Swapping side chains on a nanobody against a tetratricopeptide repeat protein

The target was a tetratricopeptide repeat protein from an Acidobacteriota bacterium.

Target sequence: MSSRIETLRSFLEASPDDCFVRYGLAQEHVKAGADEAAIEEFQRILAIDPTYQAAYYHAGRAHQRLGQNSAAGDVFERGIEMSVTNGDPHARSELEAALAELPSSN

Starting nanobody, numbered sequentially rather than by an antibody scheme: QVQLVESGGGLVQAGGSLRLSCAASGSTGDIATIGWYRQAPGKERELVAAIFLSRGSLYYADSVKGRFTISRDNAKNTVYLQMNSLKPEDTAVYYCAALLRRYFDIYWGQGTQVTVSS

Predicted starting complex, target first:
Amino acid sequence: MSSRIETLRSFLEASPDDCFVRYGLAQEHVKAGADEAAIEEFQRILAIDPTYQAAYYHAGRAHQRLGQNSAAGDVFERGIEMSVTNGDPHARSELEAALAELPSSN
Amino acid sequence: QVQLVESGGGLVQAGGSLRLSCAASGSTGDIATIGWYRQAPGKERELVAAIFLSRGSLYYADSVKGRFTISRDNAKNTVYLQMNSLKPEDTAVYYCAALLRRYFDIYWGQGTQVTVSS
């Protein structure tokens, strides 16, 4: 059992709206291959703080690993829009590259 | 690369007080959350109190509210747990834990025993 996940869960129970702790839990889910659980946490982060730039990229990649290309594209595009709002050209470039890797038409 | 050293545990009569210290060293600027857990014999480890540095907020478990106070001395890189009105059910090994920003690394102290006699 990962002591990281248990500790992150207990901290998150203590402060449910802490996007930093929630992001950590989401990333542990990604590391464990639990992409559906990770996406749930990333979605919660973005509901609390839509400007949380990193969540867009990692949520999109998790959708992509699940074969959910339409959902991945949607969240990457929202991340690109947010990167302009945040003034984050590195995030924009990273998200544009990820979006371009998706199958174009199916 | 953070080390945590607890101190201040011991034997105390019910109704007494103890102050635990958690001295942090190493890359302490990376600490995002620091908290106190306790584990009584045969029980699961539980979070007792925490400081969430990014939000500037505190947490206390219901069982200790009004009796325990967590505080931080930034200059000494030390977090304290002031435990008042102690009860036998507070008997446990108390651990401090730190969650770091960069890789979500979690570091634990070795623990300090608190024993409350009736």

Every structure and binding outcome here came from a prediction, not a measurement.

The first variant carried T33I in the binder's CDR1, where threonine had rested against the target's F11. With T33I in place, the binder was predicted to outperform the starting design, and it became the reference for the next swap. Isoleucine also met F11, and its larger, nonpolar side chain probably suited the aromatic ring better. Other contacts shifted too and may have contributed: binder R55 left target D17 for a hydrogen bond to S15 and a salt bridge with D18, while binder F52 lost touch with F11.

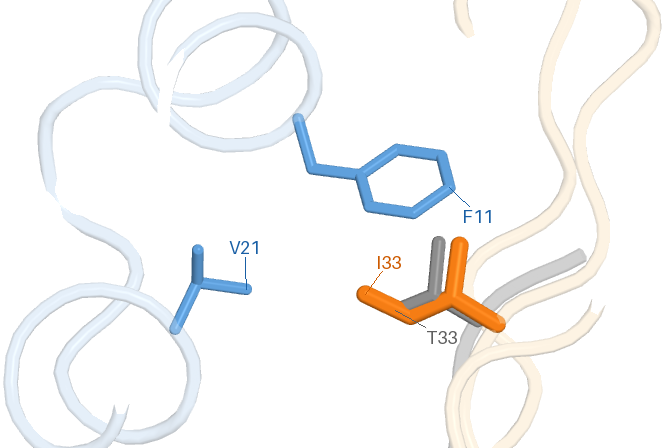
T33I beside target F11 and V21, with the old side chain in gray, the new one in orange and target residues in blue. Dashes in these pictures mark polar contacts in a single prediction; only those that persist from model to model count as bonds in the text.

In CDR3, binder F104 lay against target F20, Y23 and G24 and made a backbone hydrogen bond to R4. The swap here was F104Y, which improved predicted binding. Tyrosine kept those contacts and added hydrogen bonds to the target's backbone at F20 and G24. Its hydroxyl likely found polar partners without giving up the fit of the ring. The reference now carried both T33I and F104Y.

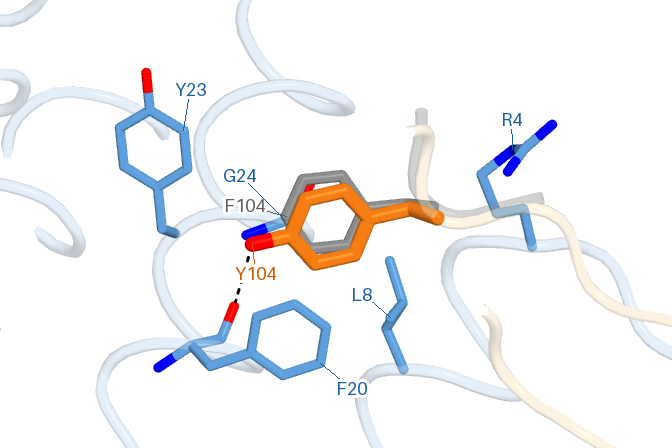
F104Y with target R4, L8, F20, Y23 and G24.

Y104V replaced that tyrosine, which touched target F20, Y23 and G24, with a short, branched side chain. The prediction was a far looser binder than the reference. Valine kept the backbone bond to R4 and touched L8, F20 and G24, but it lost Y23 and the hydrogen bonds to F20 and G24. Nonpolar contact alone apparently could not stand in for the ring and its hydroxyl, and tyrosine stayed.

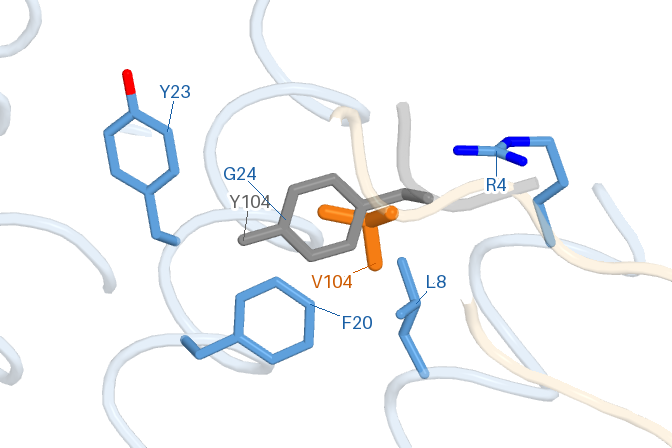
Y104V with target R4, L8, F20, Y23 and G24.

F52N changed a CDR2 phenylalanine that sat against target A14 and S15. With asparagine in place, the binder was expected to underperform the reference, and the swap was dropped. N52 formed a hydrogen bond to target D18, but the ring's contacts disappeared, and binder R55 lost its hydrogen bond to S15 and its salt bridge with D18. The new polar contact seems to have been worth less than what it displaced.

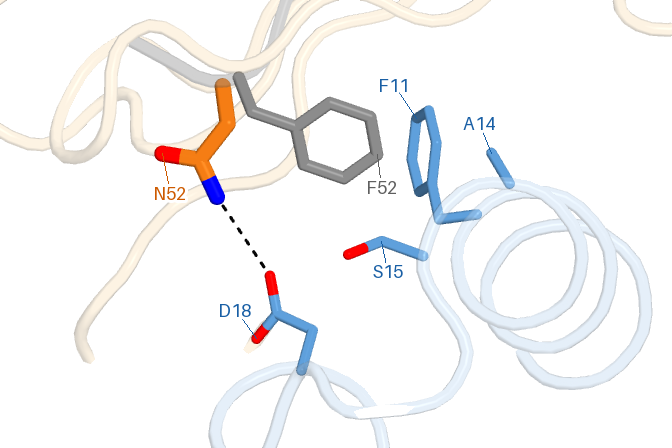
F52N near target F11, A14, S15 and D18.

Binder R101, in CDR3, leaned on target F20. Next came R101Y, which left predicted binding about where it was. Tyrosine also touched F20, and binder W108 picked up a contact with target T7. An aromatic ring apparently offered F20 little that arginine's long side chain had not, and the reference kept R101.

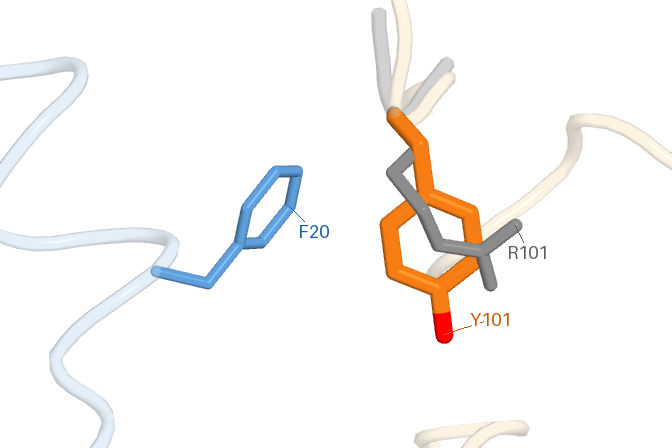
R101Y next to target F20.

S54A removed the hydroxyl from a CDR2 serine that had no lasting contact with the target. The computed outcome was a binder on par with the reference. Alanine made no lasting contact either, although binder W108 again met target T7. The position probably lay too far from the target to matter much, and the swap was not kept.

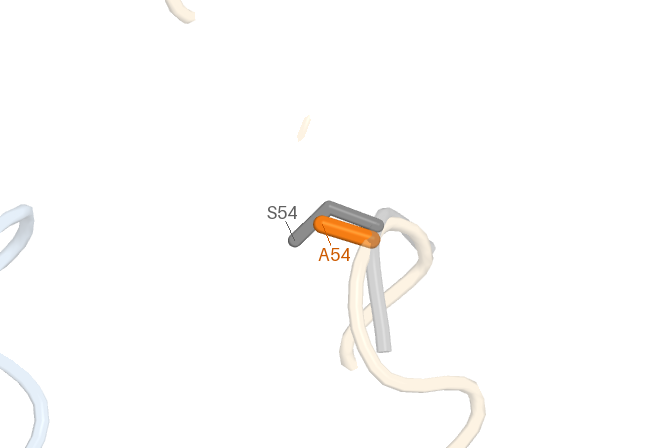
S54A, with no target residue close enough to be drawn.

L100K put a positive charge in CDR3, where leucine had only grazed target F20. With lysine in place, the binder was predicted to match the reference, which stayed unchanged. Lysine likewise just brushed F20, while binder F52 and W108 gained contacts with target F11 and T7, respectively. Tolerance of so different a side chain suggested a position largely exposed to solvent.

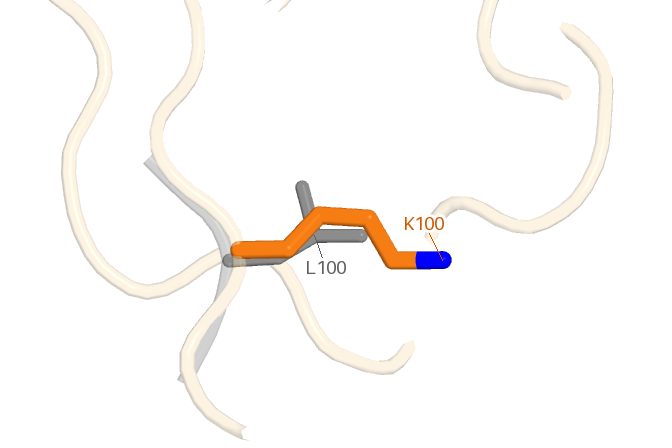
L100K, with no target residue near enough to appear.

Binder Y104 touched target Y23 and hydrogen-bonded to the backbone of F20 and G24. Another variant there was Y104L, which worsened predicted binding sharply and was discarded. Leucine still reached F20 and G24 and kept the backbone bond to R4, but Y23 and the tyrosine's other hydrogen bonds were gone. Though longer than valine, it shared the same losses, which pointed to a need for more than hydrophobic bulk.

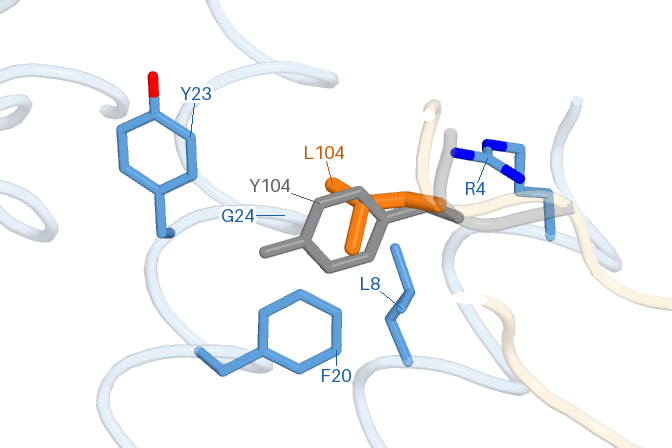
Y104L among target R4, L8, F20, Y23 and G24.

Y104S kept a hydroxyl at this position but removed the ring that lay along target F20, Y23 and G24. The modelled binder came out far looser than the reference, so Y104 remained. Serine retained only the backbone bond to R4, and new contacts from binder I106 to target L8 and binder W108 to target T7 did not compensate. The hydroxyl presumably helped only when a ring carried it far enough to reach the target's backbone.

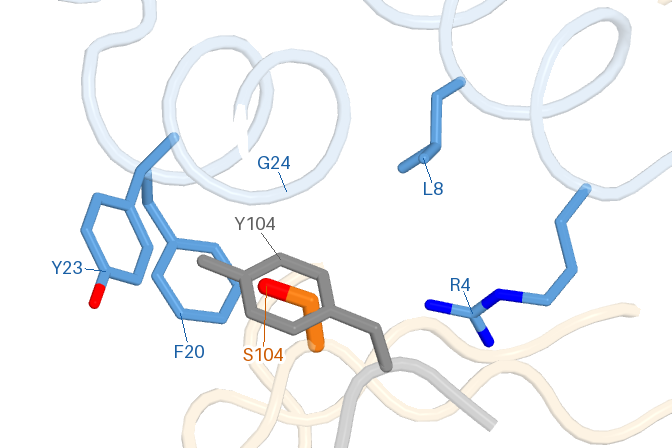
Y104S with target R4, L8, F20, Y23 and G24.

I106G stripped the side chain from a CDR3 isoleucine that nestled against target R4 and T7. With glycine in place, the binder was predicted to fall far short of the reference, and the swap was set aside. G106 had no stable contact with the target. Binder L47 also lost target S10 and binder L99 lost F20, although binder Y37 and Y104 gained packing against S10 and L8, respectively. Glycine probably left a gap and may have loosened the loop as well.

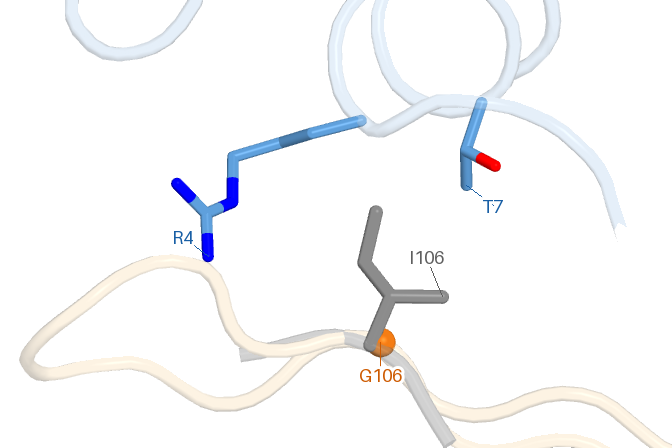
I106G beside target R4 and T7.

Binder L99, also in CDR3, sat in a hydrophobic cluster formed by target L8, F11 and F20. The swap was L99Y, which greatly weakened computed binding and was not carried forward. Tyrosine kept those neighbours and added V21, and binder F52, I106 and W108 gained contacts too. However, binder Y104 lost its hydrogen bonds to the backbone of target F20 and G24. The bulkier residue may have crowded Y104 out of position, costing more than the added contacts returned.

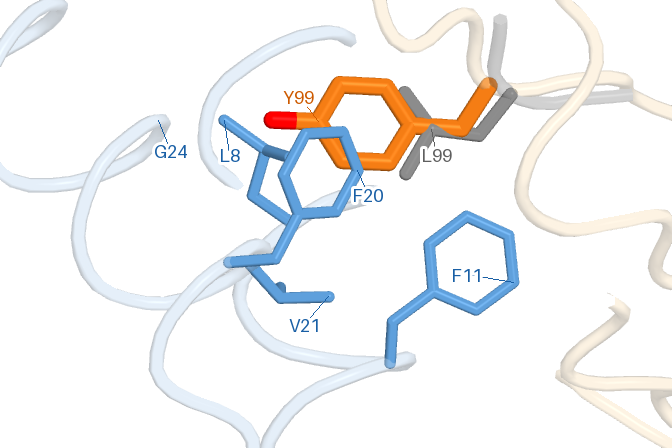
L99Y among target L8, F11, F20, V21 and G24.

I106F placed an aromatic ring where the binder's isoleucine had touched target R4 and T7. The result was a much looser binder in the prediction, and isoleucine stayed. Phenylalanine kept R4 and T7 and extended to L8 and F11, while binder F52 also reached F11. The contacts alone did not explain the drop. Taken with the glycine variant, it suggested a space suited to a medium-sized side chain.

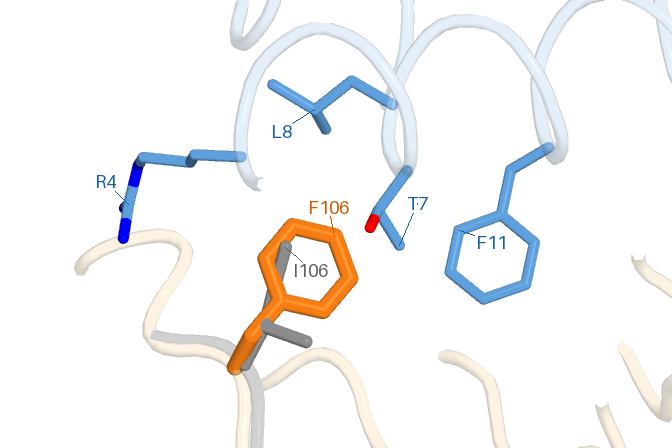
I106F with target R4, T7, L8 and F11.

Y103Q changed a CDR3 tyrosine that made only glancing contact with target R4. With glutamine in place, the binder was expected to perform about as well as the reference, and the swap was not adopted. Q103 made a backbone hydrogen bond to R4, as tyrosine had in the starting design. Such a bond needs no particular side chain, which may be why the change mattered so little.

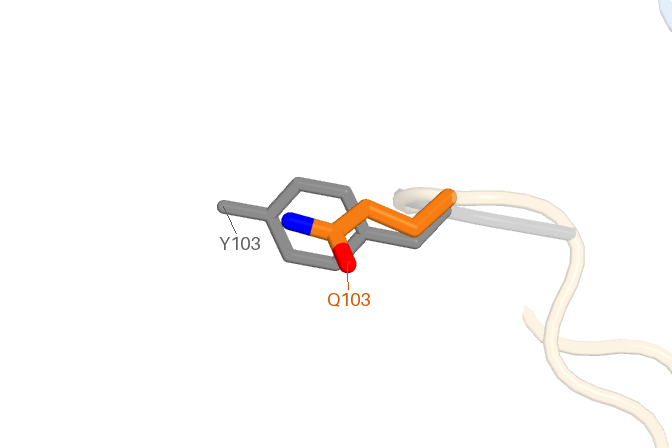
Y103Q, with no target residue close enough to be shown.

Binder Y59, in CDR2, rested on target A14. Here the variant was Y59H, which left modelled binding essentially alone. Histidine held the A14 contact, and binder A50 gained one with target F11. A smaller ring seemed enough to cover alanine's methyl group but offered no clear advantage, so the reference kept Y59.

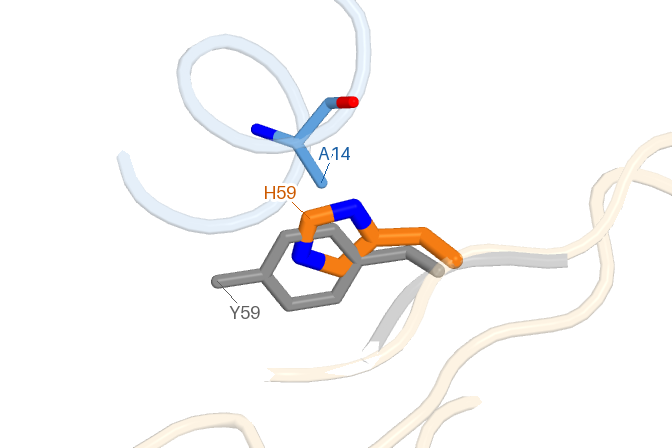
Y59H next to target A14.

L99I exchanged the binder leucine among target L8, F11 and F20 for its isomer. The predicted binder was far looser than the reference, and leucine was retained. Isoleucine touched F11 and F20 but no longer L8. New contacts from binder I33 to F20, and from binder A50 and F52 to F11, did not make up the difference. Alongside L99Y, this suggested that the site was sensitive to shape as well as size, since merely moving the branch toward the backbone was costly.

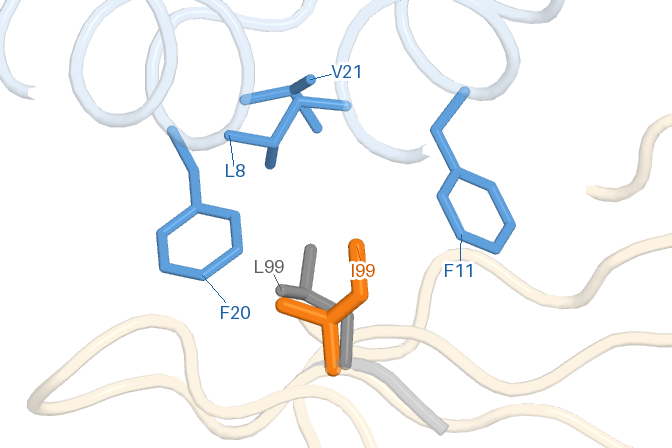
L99I among target L8, F11, F20 and V21.

R101M removed the charge from the binder arginine that lay against target F20. With methionine in place, the binder was computed to match the reference, and the swap was not kept. Methionine touched F20 just as arginine and tyrosine had, so this contact probably depended little on charge or aromaticity.

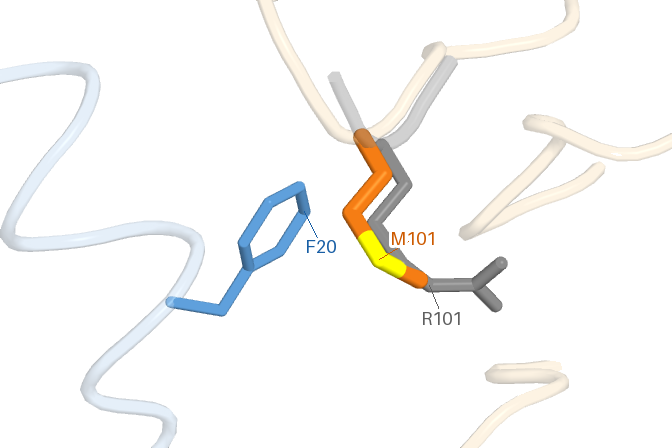
R101M beside target F20.

The best design overall carried T33I and F104Y. It was predicted to bind far better than the starting nanobody, with moderate confidence in its modelled interface.

Final sequence: QVQLVESGGGLVQAGGSLRLSCAASGSTGDIAIIGWYRQAPGKERELVAAIFLSRGSLYYADSVKGRFTISRDNAKNTVYLQMNSLKPEDTAVYYCAALLRRYYDIYWGQGTQVTVSS

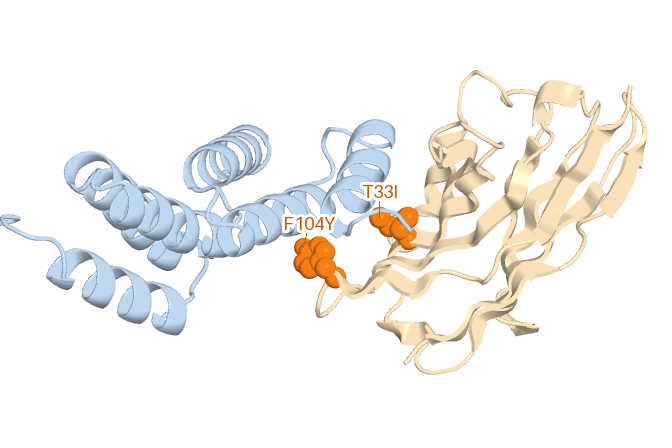
The whole final complex, with the target in pale blue, the binder in pale orange and the side chains changed by T33I and F104Y as orange spheres.

Against this target, the predictions favored a binder whose CDR3 closely fitted the helical surface around L8, F11 and F20, with binder positions 99, 104 and 106 mattering most. Position 104 did best with tyrosine, whose ring reached target Y23 and whose hydroxyl could bond to the backbone of F20 and G24. Position 99 favored leucine within the hydrophobic cluster, and position 106 favored isoleucine against target R4 and T7. Outside CDR3, the predictions preferred isoleucine to threonine at 33, against target F11, and phenylalanine to asparagine at 52, with binder R55 engaging target S15 and D18.

Binder positions 54, 59, 100, 101 and 103 tolerated the swaps tried, with no predicted gain. The changes to avoid, by the same predictions, were losing the ring at 104, enlarging or reshaping 99, and making 106 much smaller or larger. Extra contacts were no guarantee of tighter predicted binding, particularly when they came at the expense of existing hydrogen bonds.